The starting design is a 68-residue minibinder that lays two strands, a helix and the following loop against a mostly helical surface of a transposase from Gammaproteobacteria. The structures and binding effects described here are plausible, but all are computed and none is measured.

Target sequence, possibly one domain of the protein: MENIALIGIDLGKNSFHIHCQDRRGKAVYRKKFTRPKLIEFLATCPATTIAMEACGGSHFMARKLEELGHSPKLISPQFVRPFVKSNKNDFVDAEAICEAASRPSMRFVQPRTESQ

Starting binder: QNPSALVYLLDPYRVLMIFFDKKGRVTKRGTKLFKTRREQKRFARNLARIGKEFYPGPIEIYEKDKNQ

A model of the two together, with the target as the first chain:
């Protein structure tokens, strides 16, 4: 099927929006998930790089995604914001996360194991 | 209680996953291939542990019997 190389996840309170790109950066898949359905998807898809904004929830999620074999990358929100498009739709933040993650010089936040 | 997923450990080192909704209908099927049995078993155990936090029913793991 599609060759997903990068997934950007926008972590909402009760929903998760993903934007998936191939190795050339072409958008190949977008979907809104509940938490159980997101895990179902990520458990069954090939191991890939998964980008999220750094926050308490994403540090927790990153640990789970590593356990499923994925490569989580956390990005400080200040570095995502320039890529958010002015036209709001439900996937603009997930797409911006992918864009930020694609920059060659992006410095990722290390996922925390416990403390704040 | 109905399981939320069945996870089969197949040789060589494949994990077959079958997910169910609350009514027992299949919602998703998938496979992952691993290079080693250690990686295969680790993934299955990790999925089961994660599933306890996210699914209403258990995730059941079945290994192929090597002594058949």
């Amino acid at each position: 099927m599609e060759n997903i190389a990068l997934i950007g996840i926008d972590l909402g309170k009760n929903s998760f929006h993903i934007h998936c790109q191939d190795r050339r950066g072409k958008a190949v898949y977008r979907k809104k998930f509940t938490r159980p359905k997101l895990i179902e998807f990520l458990a069954t898809c090939p191991a890939t790089t998964i980008a999220m904004e750094a926050c308490g929830g994403s540090h927790f999620m990153a640990r789970k995604l590593e356990e499923l074999g994925h490569s989580p990358k956390l990005i400080s929100p200040q570095f995502v914001r320039p890529f958010v498009k002015s036209n709001k739709n439900d996937f603009v933040d997930a797409e911006a996360i992918c864009e930020a993650a694609s920059r060659p010089s992006m410095r990722f936040v290390q996922p925390r194991t416990e403390s704040q | 209680q109905n399981p939320s997923a069945l996870v089969y450990l197949l040789d060589p080192y494949r994990v077959l996953m079958i997910f169910f909704d609350k009514k027992g209908r299949v919602t998703k099927r998938g496979t992952k291939l691993f290079k080693t049995r250690r990686e295969q078993k680790r993934f299955a155990r990790n999925l089961a542990r994660i599933g306890k936090e996210f699914y209403p029913g258990p995730i059941e793991i079945y290994e192929k019997d090597k002594n058949q």

The binder's strands cover target E40, A43 and T44. Its helix meets a nonpolar patch made of target I39, F60 and L68, bordered by the charged R35, K64 and E67, and its loop reaches target P36. Each mutant is built on the running best, initially this design, and compared with it.

The first mutant combines K28R and F54D. Binder K28, on the third strand, lies against target E40 and T44, while F54, at the end of the helix, touches target R35, I39 and F60. Predicted affinity rises, and both replacements are carried forward. R28 keeps the lysine's contacts and adds target F41, and D54 trades the nonpolar patch for salt bridges with target R35 and K64. Either the broader arginine or the new charge pairing could be responsible.

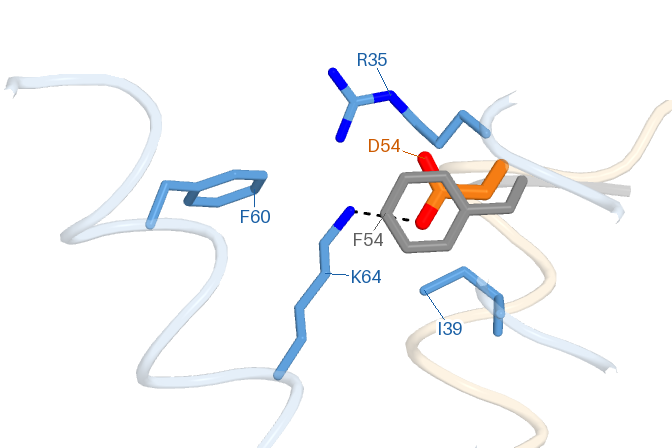
F54D among target R35, I39, F60 and K64, with the old side chain gray, the new one orange and target residues blue. Here and below, any dashes link polar atoms that lie close in one sampled model; the text goes by what most predictions agree on, which may be fewer bonds.

Next come F19N and K32V, both on the binder's strands. F19 rests on target E40 and T44, and K32 hydrogen-bonds to the target backbone. This mutant is strongly disfavored by the calculation and is dropped. No reliable bound structure emerges, so any explanation is inference: valine cannot make lysine's side-chain hydrogen bonds, and asparagine offers much less nonpolar surface than phenylalanine.

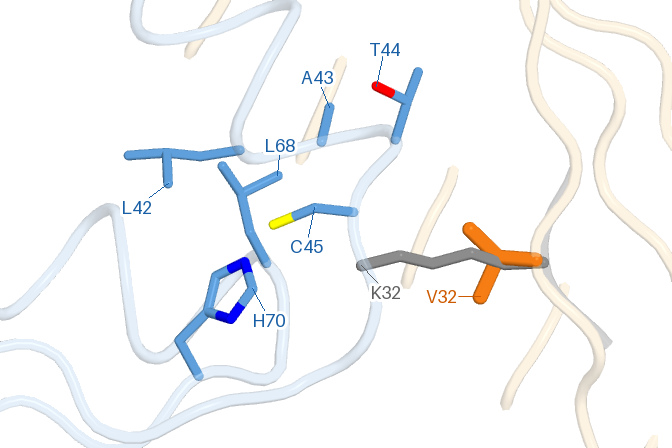
K32V laid onto the earlier design's pose, near target A43, T44, C45 and L68.

T27S removes a methyl group from a binder strand residue that touches target K37 and hydrogen-bonds to target E40. The mutant is predicted to bind better and becomes the running best. Serine keeps the hydrogen bond and gives up the K37 contact. Perhaps an unbranched side chain positions its hydroxyl more easily, though the contacts alone do not explain the gain.

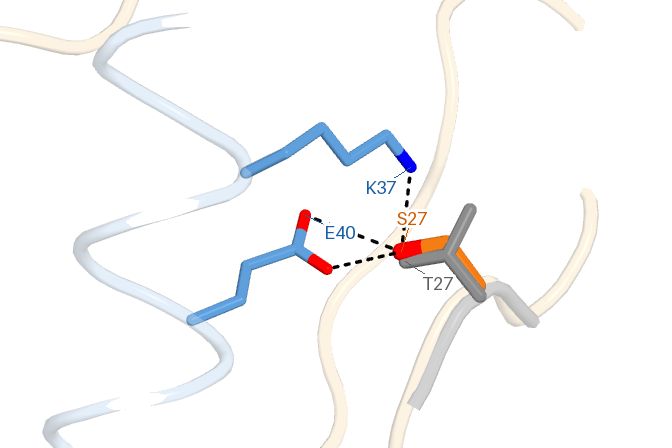
T27S beside target K37 and E40.

R29E and E53R reverse two binder charges. R29 only grazes target T44, whereas E53, on the helix, forms salt bridges with target R63 and K64. Predicted affinity falls sharply, so neither stays. E29 remains peripheral, R53 merely brushes target F60, and binder Y55 loses its contacts with target I39 and E40. An arginine near two positive target residues is a plausible culprit, but the reversal at 29 may contribute.

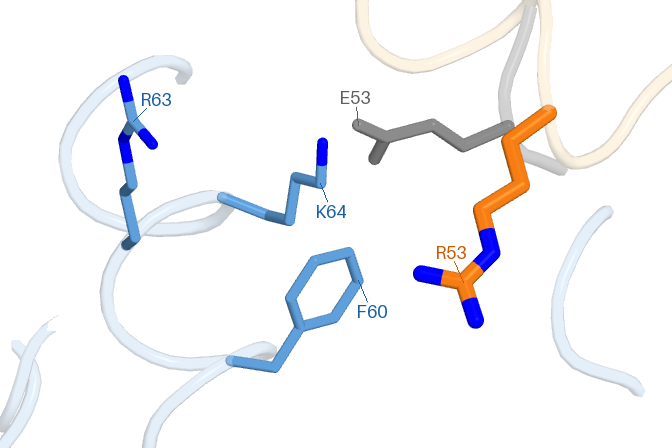
E53R with target F60, R63 and K64.

D54F and Y55L change neighbors where the binder's helix turns into loop. D54 pairs with target R35 and K64; Y55 touches target P36 and I39 and hydrogen-bonds to the backbone of P36 and E40. The calculation favors this mutant, making it the running best. The restored F54 spreads over target R35, I39, F60, M61 and K64, while binder L55 and P56 both rest on target P36. Nonpolar packing seems to outweigh the lost polar contacts, which include binder E53's salt bridges, although neither replacement can be credited alone.

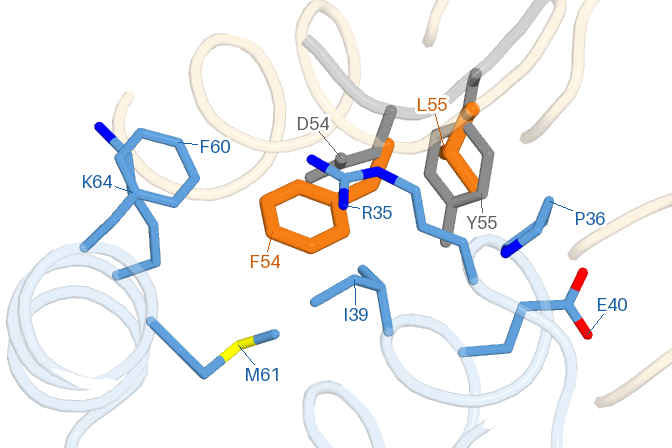
D54F and Y55L with target R35, P36, I39, E40, F60, M61 and K64.

In the middle of the binder's helix, N46I and L47N swap polar and nonpolar character. N46 lies against target E67 and hydrogen-bonds to its backbone, and L47 has only glancing contact with target A43 and L68. The result is expected to be a much weaker binder and is set aside. I46 still touches E67 but lacks the hydrogen bond, and N47 stays marginal. That bond may matter, or asparagine, a poor helix former, may unsettle a fold that leucine supports.

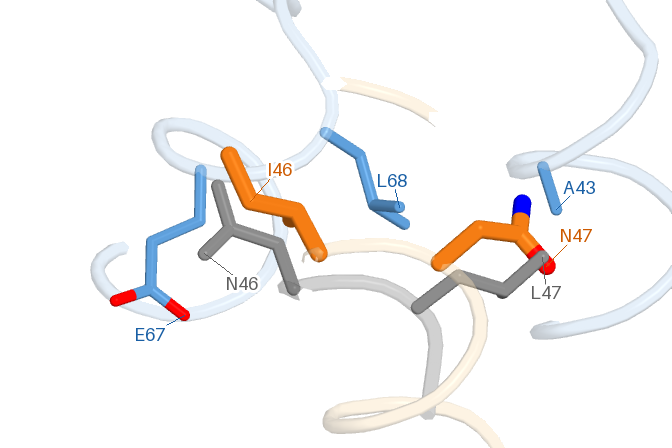
N46I and L47N near target A43, E67 and L68.

Another mutant puts R28Y and K32I on the third strand. R28 spans target E40, F41 and T44, while K32 touches target T44 and hydrogen-bonds to the backbone of target C45. Binding is predicted to be far worse, and the running best stands. The mutant cannot be placed on the target with confidence. Both replacements remove a long, positive hydrogen-bond donor, which probably suits the acidic E40 and exposed backbone carbonyls.

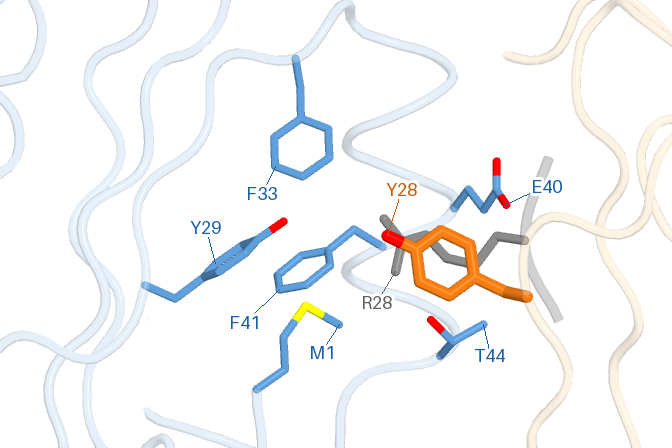
R28Y with target F33, E40, F41 and T44 among the surrounding residues.

L9K, on the binder's first strand, and P58E, in a loop, alter residues with no lasting target contact. Predicted affinity falls, and the pair is discarded. Neither new side chain engages the target steadily, and binder F19 even adds target A43, so the contacts do not explain the loss. An effect on the binder's own fold is possible.

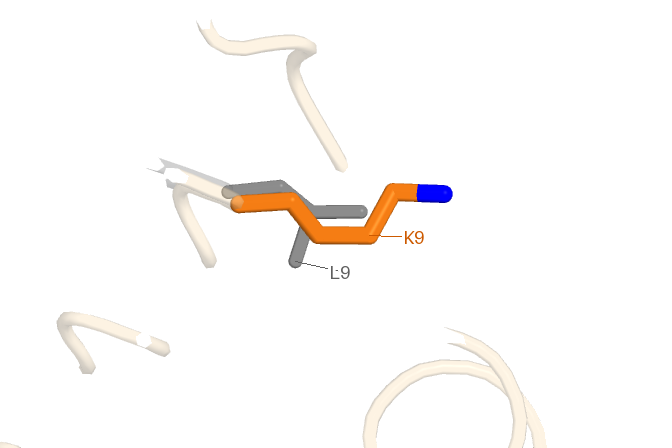
L9K, with no target residue close enough to be drawn.

F20H and L47K involve binder residues at the fringe of the interface: F20 skims target E40, and L47 skims target A43 and L68. The calculation heavily disfavors the combination, which is not kept. There is no trustworthy complex to inspect. Since both original residues are hydrophobic yet hardly used by the target, they may support the binder's core, where polar or charged groups would be costly.

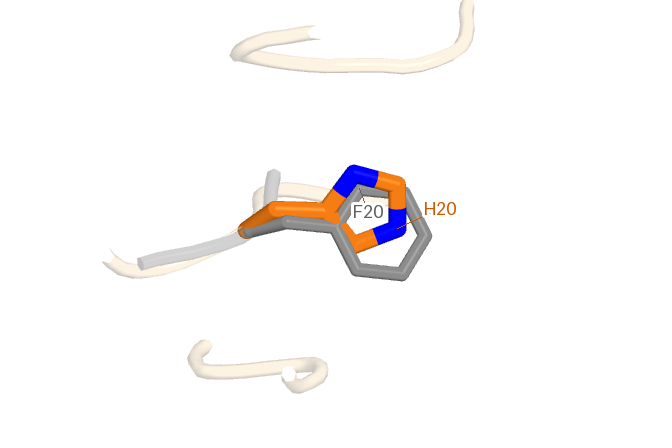
F20H laid onto the earlier design's pose, with no target residue near enough to show.

K32R is tried alone, at the binder lysine that contacts target T44 and the backbone of C45. Predicted affinity is essentially unchanged, so K32 stays. Arginine hydrogen-bonds to the backbone of target A43, C45 and L68 and leans on target C45 and P46, while binder F54 loses target M61 and binder P56 loses target P36. Either long, positive donor appears to serve here, and extra hydrogen bonds need not bring a net gain.

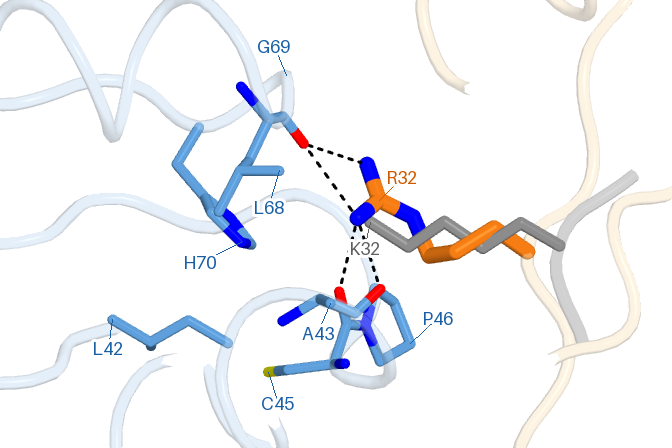
K32R beside target A43, C45, P46 and L68.

M17Q and I50K change one residue on the binder's sheet and one on its helix. M17 covers target A43 and T44, and I50 sits among target I39, K64 and L68. This mutant is predicted to bind far worse and goes no further. Its placement is too uncertain to read contacts from. A lysine at 50 would put charge into a nonpolar patch beside the like-charged K64, and glutamine at 17 would make another contact more polar; either could hurt.

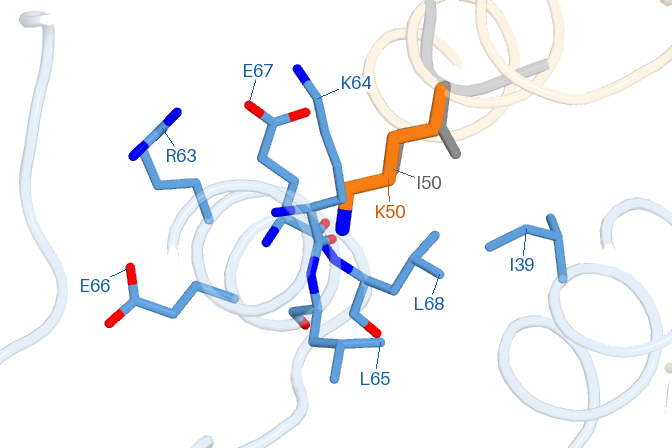
I50K laid onto the earlier design's pose, near target I39, K64, E67 and L68.

F19L and F43I exchange two binder rings for aliphatic side chains. F19 lies over target E40 and T44, and F43, on the helix, meets target L68. The mutant is expected to be a weaker binder, so both rings remain. L19 keeps the same partners and I43 touches target L68 and G69, but binder S27, I50 and F54 lose target E40, I39 and F60, respectively. The smaller residues may let the binder settle differently, at a cost elsewhere.

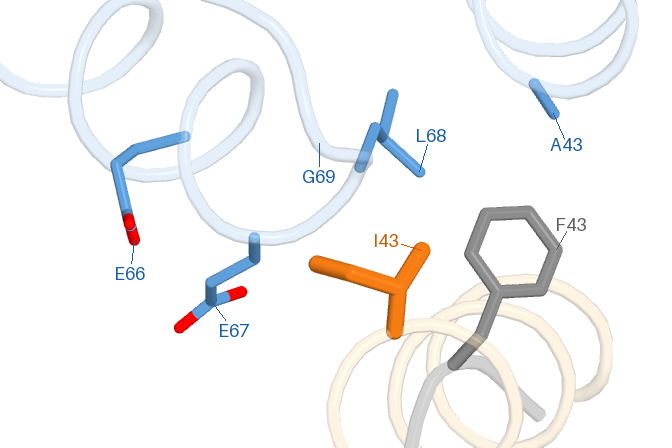
F43I with target A43, E67, L68 and G69.

F54L stands alone, replacing the binder ring that contacts target R35, I39, F60, M61 and K64. The calculation has no real preference, and F54 is retained. Leucine holds on to R35, I39 and F60, and binder E53 regains its salt bridge with target K64. An aromatic ring is apparently optional if a nonpolar side chain covers the patch.

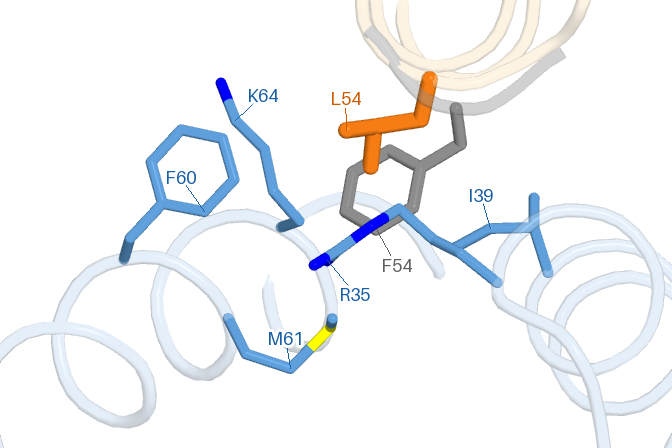
F54L among target R35, I39, F60, M61 and K64.

R28E comes paired with F54Y. Binder R28 lies along target E40, F41 and T44, and F54 occupies the patch around target I39, F60 and M61. Predicted affinity drops steeply, leaving the running best as it is. E28 loses F41 and brings a negative charge beside E40, while Y54 keeps target R35, I39 and K64 but loses F60 and M61. Charge repulsion and a poorly accommodated hydroxyl are both reasonable suspects.

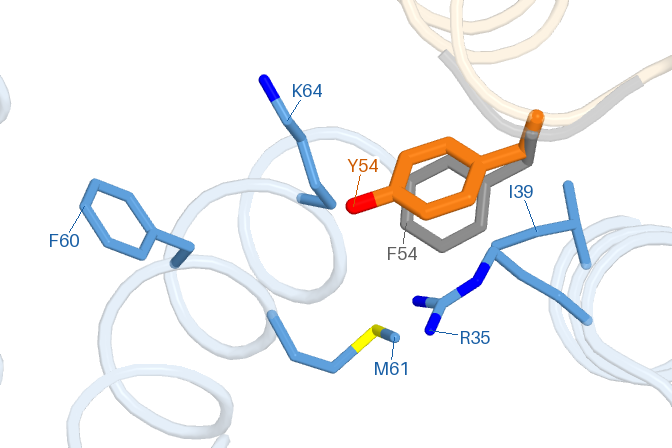
F54Y with target R35, I39, F60, M61 and K64.

S27W and F54M replace the binder serine that hydrogen-bonds to target E40 and, again, the ring over target I39, F60 and M61. The mutant is predicted to bind about as well as the running best and is not adopted. W27 also hydrogen-bonds to E40 and reaches target F33 and K37; M54 keeps all the ring's partners except M61. Meanwhile binder R28 slips off E40 and binder I50 off I39. Both replacements seem tolerated, although a gain from one could mask a loss from the other.

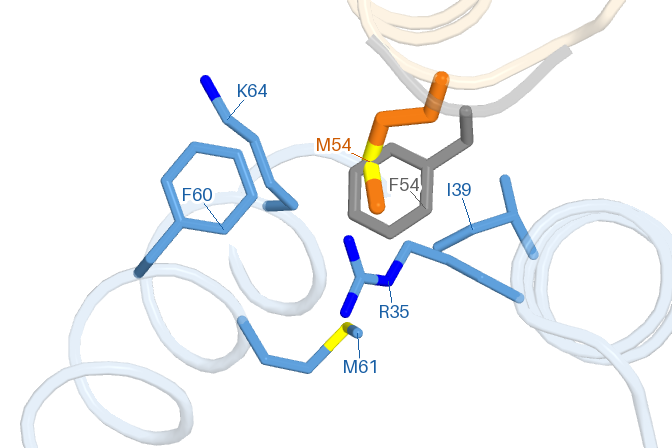
F54M against target R35, I39, F60, M61 and K64.

F43W and P56M enlarge the binder residues that touch target L68 and P36, respectively. The pair is disfavored by the calculation and left behind. W43 adds target A43 and a hydrogen bond to the backbone of L68, and M56 adds target I39. However, binder L55 loses P36, and binder R49 comes close to the like-charged target K64. Those shifts, or the loss of proline's stiffness in the loop, may outweigh the added contacts.

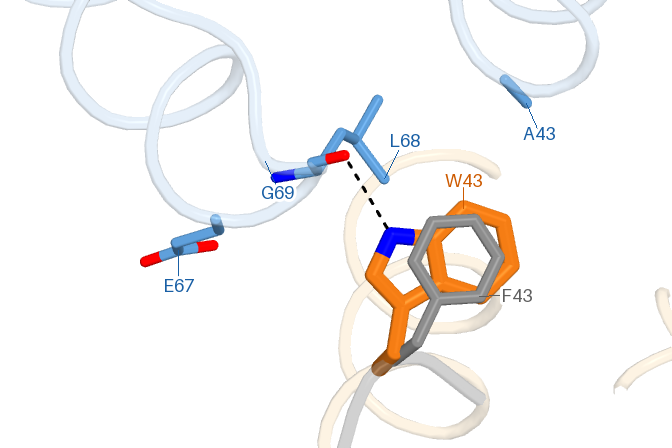
F43W near target A43, E67, L68 and G69.

S4T is combined with F54Y. Binder S4 is a loop residue without a stable target partner, while F54 touches target R35, I39, F60, M61 and K64. Predicted affinity falls, and neither is kept. T4 likewise makes no steady contact, and Y54 loses M61. The mutant does not isolate tyrosine, but both Y54 mutants fare worse, which suggests that its hydroxyl fits this patch poorly.

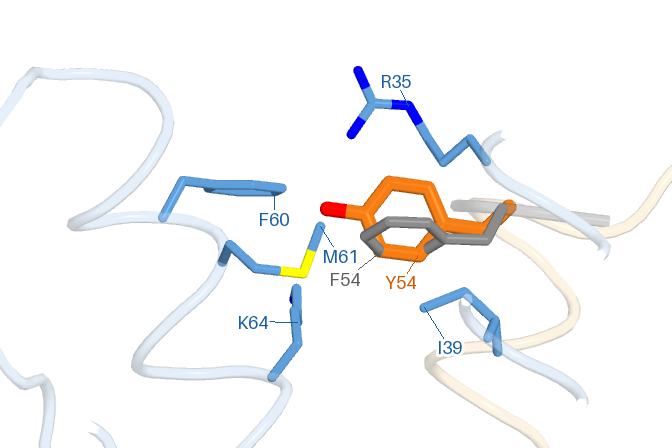
F54Y surrounded by target R35, I39, F60, M61 and K64.

The best design overall carries K28R, T27S and Y55L, with phenylalanine at 54 as in the start. It is predicted to bind far better than the starting design, and its interface is modelled with confidence.

Final binder: QNPSALVYLLDPYRVLMIFFDKKGRVSRRGTKLFKTRREQKRFARNLARIGKEFLPGPIEIYEKDKNQ

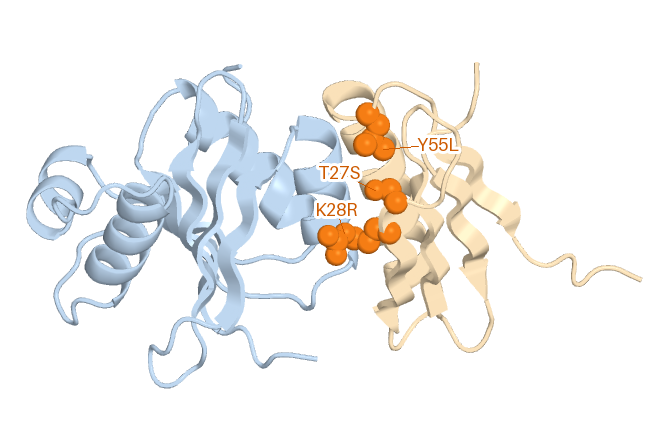
The final complex, with the target pale blue, the binder pale orange and the side chains that differ from the start as orange spheres.

For this target, the predictions favor nonpolar cover over target I39, F60, M61 and L68, supplied by binder I50, F54 and F43. Leucine does about as well at 54, and methionine may too; aspartate there appears in an improved mutant only alongside K28R. Binder L55 and P56 cover target P36, and binder M17 and F19 cover the area around target T44. The favored polar residues are serine at 27 to hydrogen-bond with target E40, arginine at 28 across target E40 and F41, and lysine or arginine at 32 for the backbone around target C45. Binder N46 and R49 engage target E67, and E53 sits near the target's positive residues.

Mostly on the evidence of paired replacements, the predictions argue against like charges facing target E40 or K64, branched nonpolar residues at binder 32, tyrosine at 54, and polar residues at 17, 19 or 50. They also favor keeping binder L9, F20 and L47 hydrophobic, probably for the sake of the fold that holds the interface in place.